# Reading a nanobody interface with a DUF4926 protein

The target is a DUF4926 domain-containing protein from Pseudomonadota, possibly one domain of a longer chain. The binder is a 122-residue nanobody (VHH).

Target sequence: MKPKINDVVQLTALPPDDLVTPGMLGVIVAAFSEPEEAYEVEFSNNQGETIAQVVLRPKQFVIVRG

Starting binder: EVQLLESGGGEVQPGGSLRLSCAASGFAVSDHAMSWYRQAPGKQREWVSVINSEGEIPYAESVKGRFTISRDNAKNTLYLQMSSLRAEDTAVYYCTSVIDSPRNPGRIVYYWGQGTLVTVKP

Predicted starting complex, target first:
């Protein structure tokens, strides 16, 4: 299943220099195909405040709600 | 009402095995992503593994090759088969599920069980 904007994803690999850890949920807010397939994922706290936006490759997450 | 109930924890020697179960009610385990987390005393909660509705199963590097997540749709139950256990695997293990709120579509609700304790004796 190809990731798309508004999919909910769970982080499964640790990116460098981020405030996020594997297991956190985020929402895809942008998709890129160049120079390689990548997705911008927004992670928020319980108040809806963005705590991080990170660019992830498909191998770094799984879709938990499509 | 969504409920998750973990079981199967206990004491085990290093190198031993345990199978954890998570009985779910209020939703079908096949329809939602389900995860295991663990928390050792004095440490932050750590993600262990997830199985999504499409059957993708990533693992945390620390447990890869030793733990196997699975589900039995007929019993509506999630499992974590643990083998080659080490002292650092000692923790309370939690089952979780991601379920949409019917009242607020698009909001993510994370449900948690109460946890089951796994102790690997030194």
């Amino acid at each position: 299943m190809k990731p798309k904007i508004n999919d909910v994803v769970q982080l499964t690999a640790l990116p460098p220099d981020d405030l996020v850890t594997p297991g956190m949920l985020g929402v895809i807010v942008a998709a890129f195909s160049e120079p390689e397939e990548a997705y911008e994922v927004e992670f928020s706290n319980n108040q809806g405040e963005t705590i991080a936006q990170v660019v992830l490759r498909p191998k770094q997450f799984v879709i938990v709600r499509g | 009402e969504v409920q998750l109930l973990e079981s199967g924890g206990g004491e085990v020697q290093p190198g031993g095995s345990l199978r954890l179960s998570c009985a779910a009610s209020g939703f079908a385990v096949s329809d939602h992503a389900m995860s295991w987390y663990r928390q050792a005393p004095g440490k932050q909660r750590e993600w262990v593994s997830v199985i999504n509705s499409e059957g993708e199963i990533p693992y945390a590097e620390s447990v890869k090759g030793r733990f196997t997540i699975s589900r039995d749709n007929a019993k509506n139950t999630l499992y974590l088969q643990m083998s080659s256990l080490r002292a650092e695997d000692t923790a309370v293990y939690y089952c979780t599920s991601v379920i949409d709120s019917p009242r607020n579509p698009g909001r993510i609700v994370y449900y948690w069980g109460q946890g089951t304790l796994v102790t690997v004796k030194p």

The target's site combines strand residues Val8, Gln10, Leu11, Gly23, Leu25, Val62 and Ile63 with loop residues Met1, Thr12, Pro22, Val64 and Arg65. Numbering is sequential along each chain and follows no antibody scheme. All structures and binding effects here are computed, not measured.

Each round is compared with the template, the best design so far, beginning with the starting binder.

## Round 1: isoleucine in place of Ala33

If the binder carried isoleucine in place of Ala33, would its binding get stronger?

Prediction: No, it would weaken greatly. Ala33, in CDR1, rests against target Val64. The variant has no reliable pose, which suggests that a branched side chain is too bulky here.

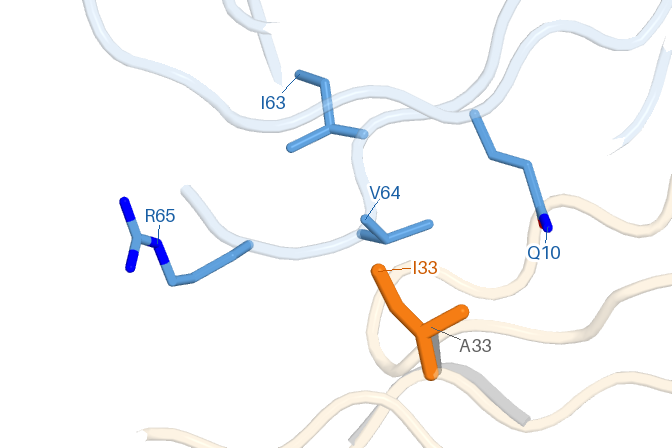
Isoleucine (orange) in place of Ala33 (gray), overlaid on the template pose, with target Gln10, Ile63, Val64 and Arg65 in blue. Here and below, any dashes link polar atoms that lie close in one sampled model; the description keeps to bonds found in a majority of the models.

## Round 2: glutamate in place of Ser35, tryptophan in place of Tyr110

Would you expect these replacements to help the binder engage the target?

Prediction: No, they should hinder it severely. Ser35 in CDR1 and Tyr110 in CDR3 both hydrogen-bond to target Gln10, and the tyrosine also touches target Leu25. The variant cannot be placed with confidence. Buried charge or added bulk could be responsible.

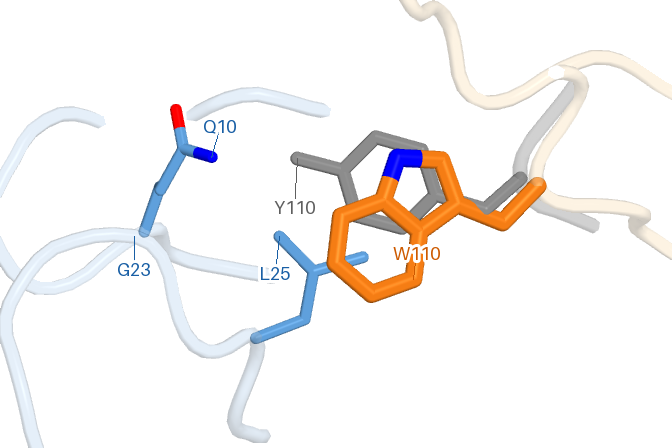
Tryptophan in place of Tyr110, overlaid on the template pose near target Gln10, Gly23 and Leu25.

## Round 3: tyrosine in place of Ser35

Should tyrosine in place of Ser35 go into affinity maturation?

Prediction: No; it seems to undermine binding badly. No dependable pose emerges. Tyrosine keeps a hydroxyl but holds it much farther out, probably too far to reproduce serine's hydrogen bond to target Gln10.

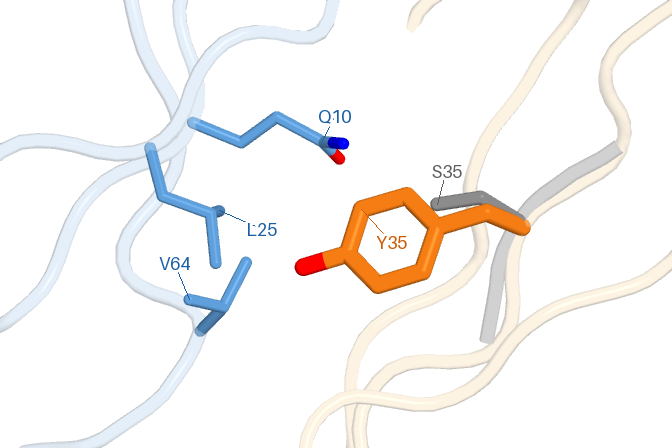
Tyrosine in place of Ser35, overlaid on the template pose near target Gln10, Leu25 and Val64.

## Round 4: histidine in place of Val50

In the model, does histidine in place of Val50 tighten or loosen the complex?

Prediction: It loosens it greatly. Val50, in CDR2, lies against target Gln10. Histidine leaves the pose uncertain, perhaps because its larger, polar ring crowds that glutamine.

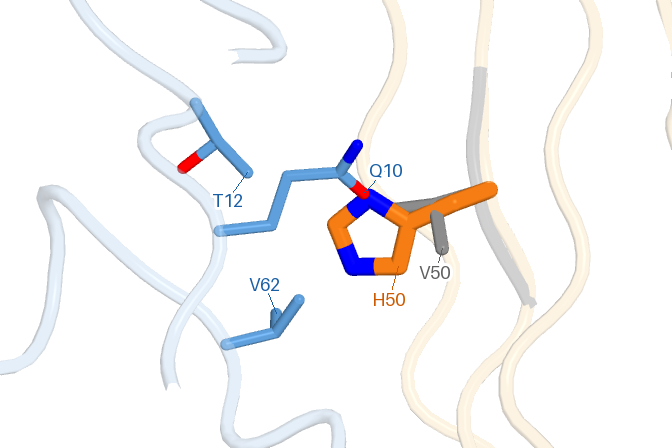
Histidine in place of Val50, overlaid on the template pose near target Gln10, Thr12 and Val62.

## Round 5: glutamine in place of Ala33, leucine in place of Val98

What does this pair do to affinity?

Prediction: Reduces it sharply. In the template, Ala33 meets target Val64, and Val98 in CDR3 meets target Leu25. Enlarging both gives no convincing pose. Crowding is plausible, though neither replacement can be singled out.

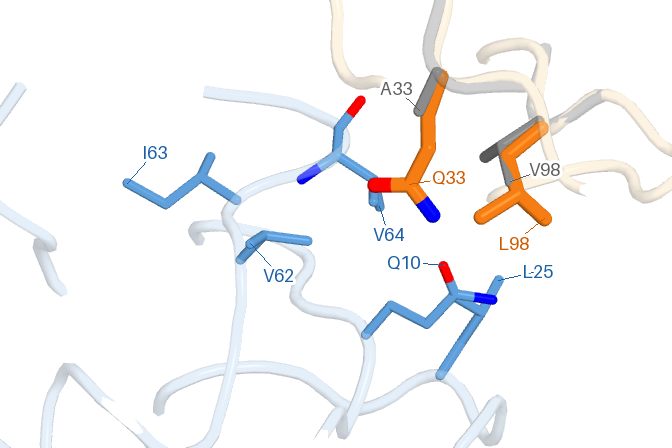
Glutamine in place of Ala33 and leucine in place of Val98, overlaid on the template pose near target Leu25 and Val64.

## Round 6: leucine in place of Ala33

If the binder carried leucine in place of Ala33, would it bind more strongly?

Prediction: No, it would bind far more weakly. Leucine could suit the nonpolar target Val64 chemically, yet the variant finds no settled pose. It branches farther from the backbone than isoleucine, so size looks like the shared problem.

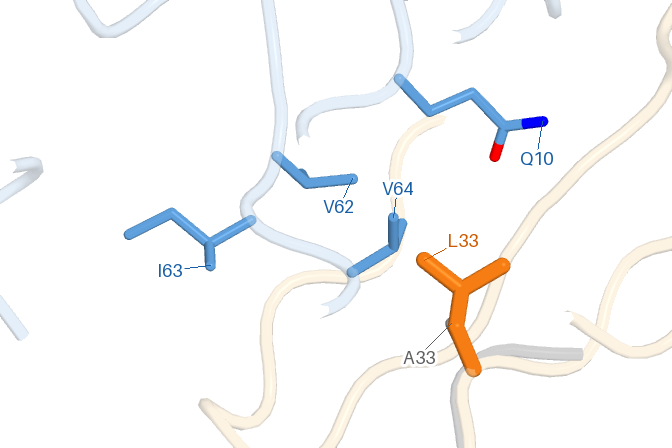
Leucine in place of Ala33, overlaid on the template pose near target Gln10, Val62, Ile63 and Val64.

## Round 7: glutamine in place of Tyr110

Would you expect glutamine in place of Tyr110 to help engagement?

Prediction: Yes, it should help greatly. Gln110 keeps the contact with target Leu25 but gives up the hydrogen bond to target Gln10. The contacts do not explain the gain, though a slimmer side chain may fit more easily than an aromatic ring. This variant becomes the template.

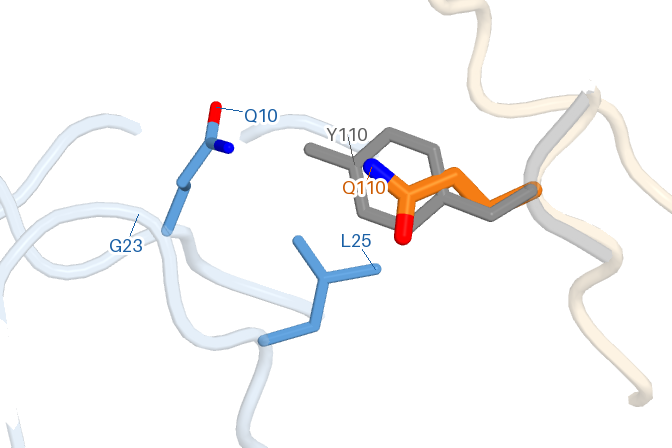
Glutamine in place of Tyr110, beside target Gln10, Gly23 and Leu25.

## Round 8: leucine in place of Ile108

Should leucine in place of Ile108 be carried forward?

Prediction: No; it seems to undermine binding. Ile108, in CDR3, sits against target Val8. Leucine keeps that contact and reaches target Arg65 and Gly66, but binder Gln110 loses target Leu25. The altered shape may disturb neighbouring packing.

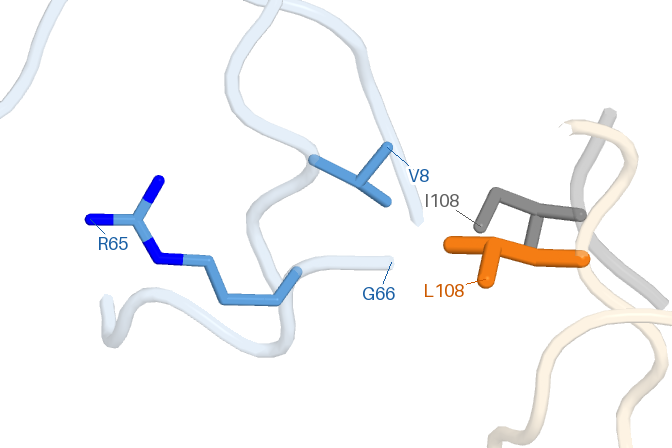
Leucine in place of Ile108, beside target Val8, Arg65 and Gly66.

## Round 9: phenylalanine in place of Val98, glutamine in place of Gly106

Do these CDR3 replacements tighten or loosen the modelled complex?

Prediction: They loosen it. Phe98 adds target Val64 to valine's contact with target Leu25, while binder Gln110 loses that leucine. Position 106 makes no lasting contact before or after. The ring may displace Gln110, but this pair alone cannot establish that.

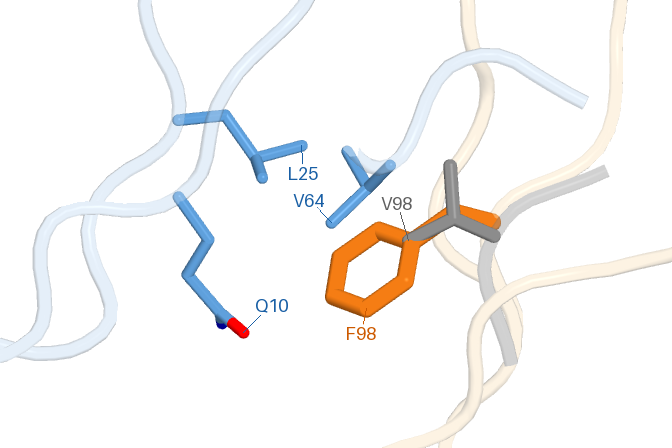
Phenylalanine in place of Val98, beside target Gln10, Leu25 and Val64.

## Round 10: valine in place of Glu54, threonine in place of Pro58

What do these CDR2 replacements do to affinity?

Prediction: They reduce it. Val54 settles against target Met1, which glutamate only grazes. Thr58 keeps proline's contact with target Thr12 but loses target Val62. The pose shifts, and binder Asn52 takes over from binder Glu56 against that valine. Either replacement could account for the decline.

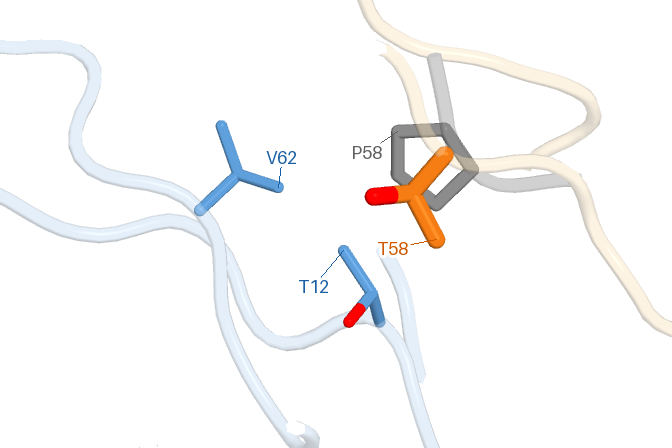
Threonine in place of Pro58, beside target Thr12 and Val62.

## Round 11: glutamine in place of Gly106

If the binder carried only glutamine in place of Gly106, would binding strengthen?

Prediction: No, it would stay about the same. Neither residue holds a steady contact, and the template keeps glycine. This points to phenylalanine as the likelier cause in round 9.

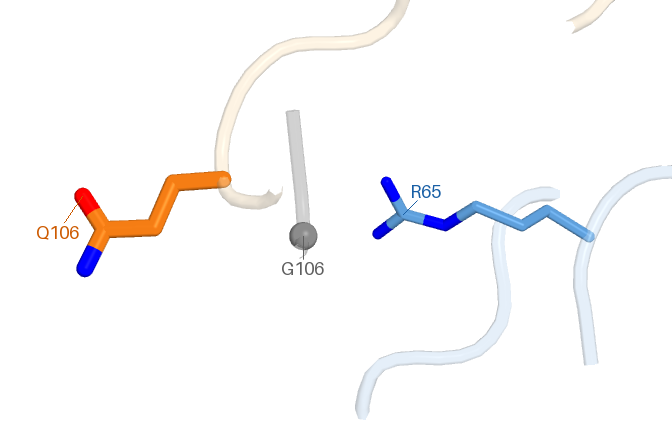
Glutamine in place of Gly106, near target Arg65.

## Round 12: aspartate in place of Glu54, glutamate in place of Ile108

Would you expect this pair to help engagement?

Prediction: No, it should hinder it severely. Position 54 still only brushes target Met1, and position 108 still meets target Val8. Pressing a carboxylate against that nonpolar valine is probably costly, although its effect is not isolated.

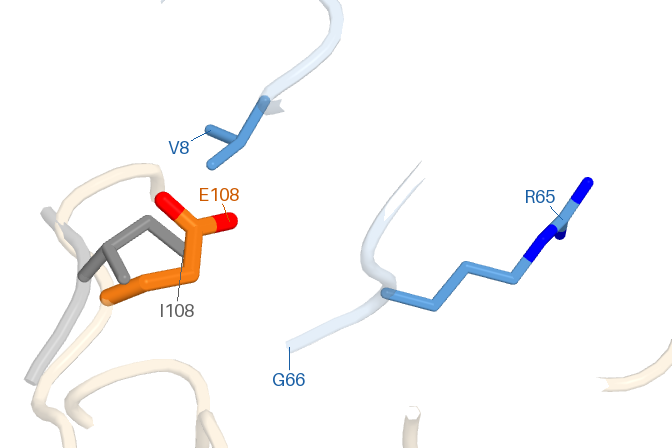
Glutamate in place of Ile108, beside target Val8, Arg65 and Gly66.

## Round 13: leucine in place of Ala33

Now that the template has Gln110, should leucine in place of Ala33 go into affinity maturation?

Prediction: No; it again seems to undermine binding badly. Alanine's contact with target Val64 gives way to an uncertain pose, so the apparent size limit persists.

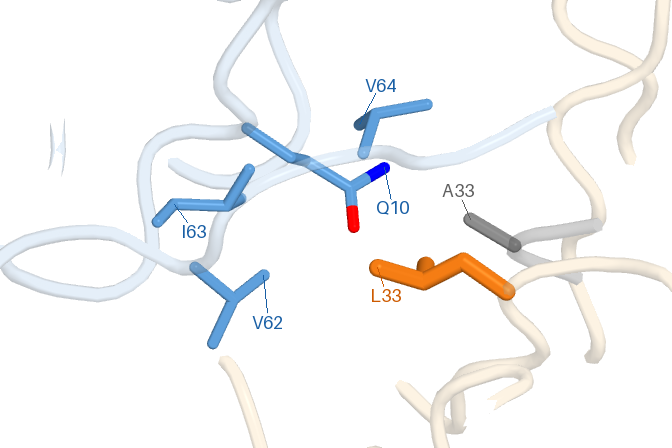
Leucine in place of Ala33, with target Gln10, Val62, Ile63 and Val64.

## Round 14: alanine in place of Pro58

Does alanine in place of Pro58 tighten or loosen the modelled complex?

Prediction: It tightens it. Ala58 keeps target Thr12 and releases target Val62, where binder Asn52 succeeds binder Glu56. Binder Gln110 also loses target Leu25. Round 10 shows a similar CDR2 exchange with the opposite outcome, so the exchange alone is no explanation; alanine's small size may matter. Ala58 joins the template.

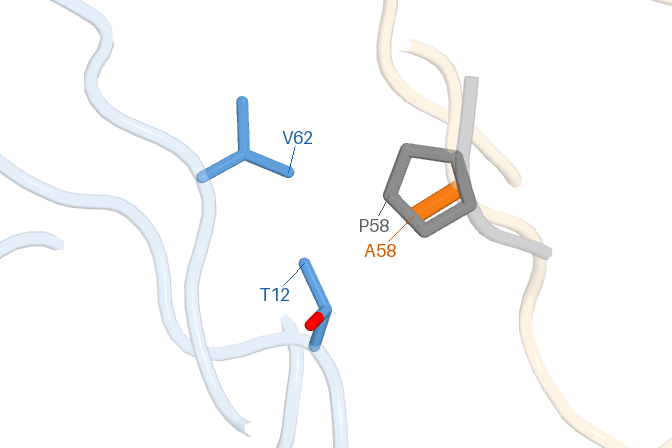
Alanine in place of Pro58, beside target Thr12 and Val62.

## Round 15: arginine in place of Glu56, leucine in place of Asp100

What happens to affinity with these replacements?

Prediction: It falls. Glu56, in CDR2, skims target Val62 and Ile63, while arginine skims only the valine. In CDR3, Leu100 still touches target Arg65 but cannot form aspartate's salt bridge. Binder Tyr37 also loses its packing against target Gly23. The missing charge pair is a plausible but unisolated cause.

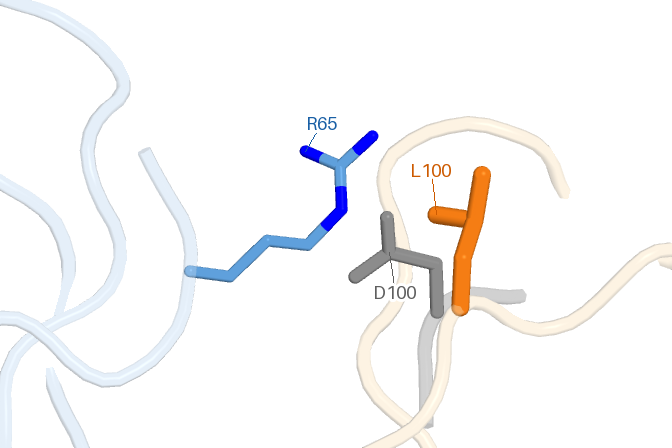
Leucine in place of Asp100, beside target Arg65.

## Round 16: arginine in place of Gly106, valine in place of Ile108

If the binder carried both replacements, would its binding get stronger?

Prediction: Yes, it would. Gly106 only grazes target Arg65, whereas Arg106 hydrogen-bonds to it through the binder's backbone. Val108 keeps target Val8 and trades target Leu25 for Arg65, against which binder Asp100 no longer packs. CDR3 may sit better around this target arginine. Both replacements enter the template.

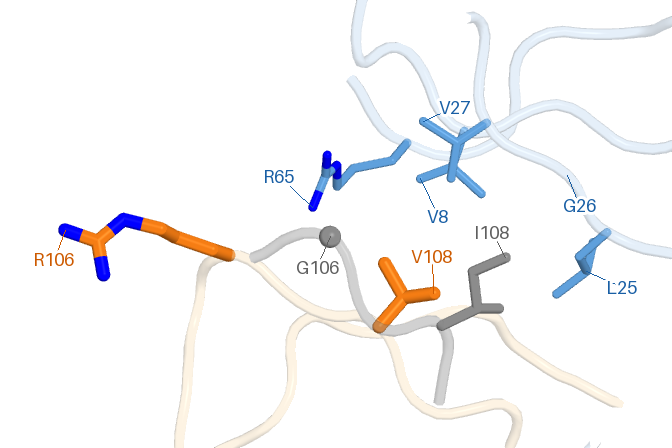
Valine in place of Ile108 and arginine in place of Gly106, with target Val8, Leu25 and Arg65.

## Round 17: leucine in place of Glu54

Would you expect leucine in place of Glu54 to help engagement?

Prediction: No, engagement seems unaffected. Glu54 now rests on target Met1, while leucine makes no persistent contact, suggesting that this contact contributes little. The template keeps glutamate.

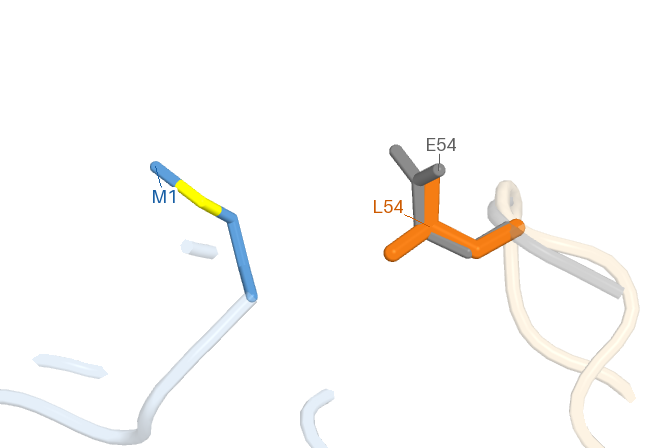
Leucine in place of Glu54, near target Met1.

## Round 18: asparagine in place of Arg106

Should asparagine in place of Arg106 go into affinity maturation?

Prediction: Optional; binding seems unaffected. Asn106 loses the backbone hydrogen bond and only brushes target Arg65. That bond therefore looks dispensable, hinting that Val108 matters more in round 16. The template keeps arginine.

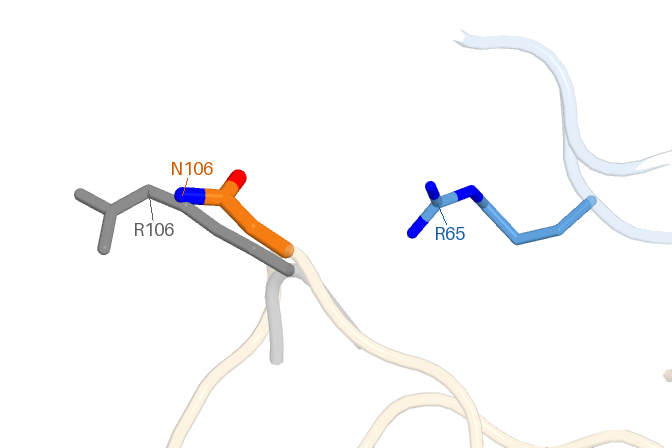
Asparagine in place of Arg106, near target Arg65.

## The resulting design

The best design is that of round 16, predicted to bind far better than the start and with a confidently modelled interface. It carries alanine in place of Pro58, arginine in place of Gly106, valine in place of Ile108 and glutamine in place of Tyr110.

Final binder: EVQLLESGGGEVQPGGSLRLSCAASGFAVSDHAMSWYRQAPGKQREWVSVINSEGEIAYAESVKGRFTISRDNAKNTLYLQMSSLRAEDTAVYYCTSVIDSPRNPRRVVQYWGQGTLVTVKP

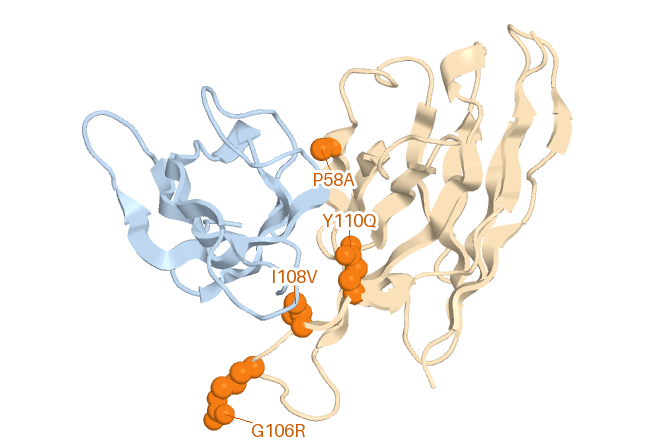
The final complex, with the target pale blue, the binder pale orange and side chains that differ from the start as orange spheres.

## What this target wants from a binder

The predictions favor a close fit around target Gln10, with hydrogen bonds from binder Ser35 and Tyr37 and packing from binder Val50. The framework takes part directly: Tyr37 also bonds to the backbone of target Gly23, and Trp47 covers target Thr12, Pro22 and Gly23. Binder Asn52 bonds to the backbone of target Ile63, while binder Ala33 and Val98 meet target Val64. Binder positions 37, 47 and 52 are never varied, so their importance is inferred from contacts alone.

Elsewhere on the binder, the predictions favor glutamine over tyrosine at 110, alanine at 58 and a compact, beta-branched nonpolar residue at 108. Positions 54 and 106 appear tolerant.

They argue most clearly against larger side chains at binder positions 33, 35 and 50, and also against leucine at 108. On the less direct evidence of paired replacements, they disfavor bulk at 98, negative charge at 108 and removing the aspartate at 100.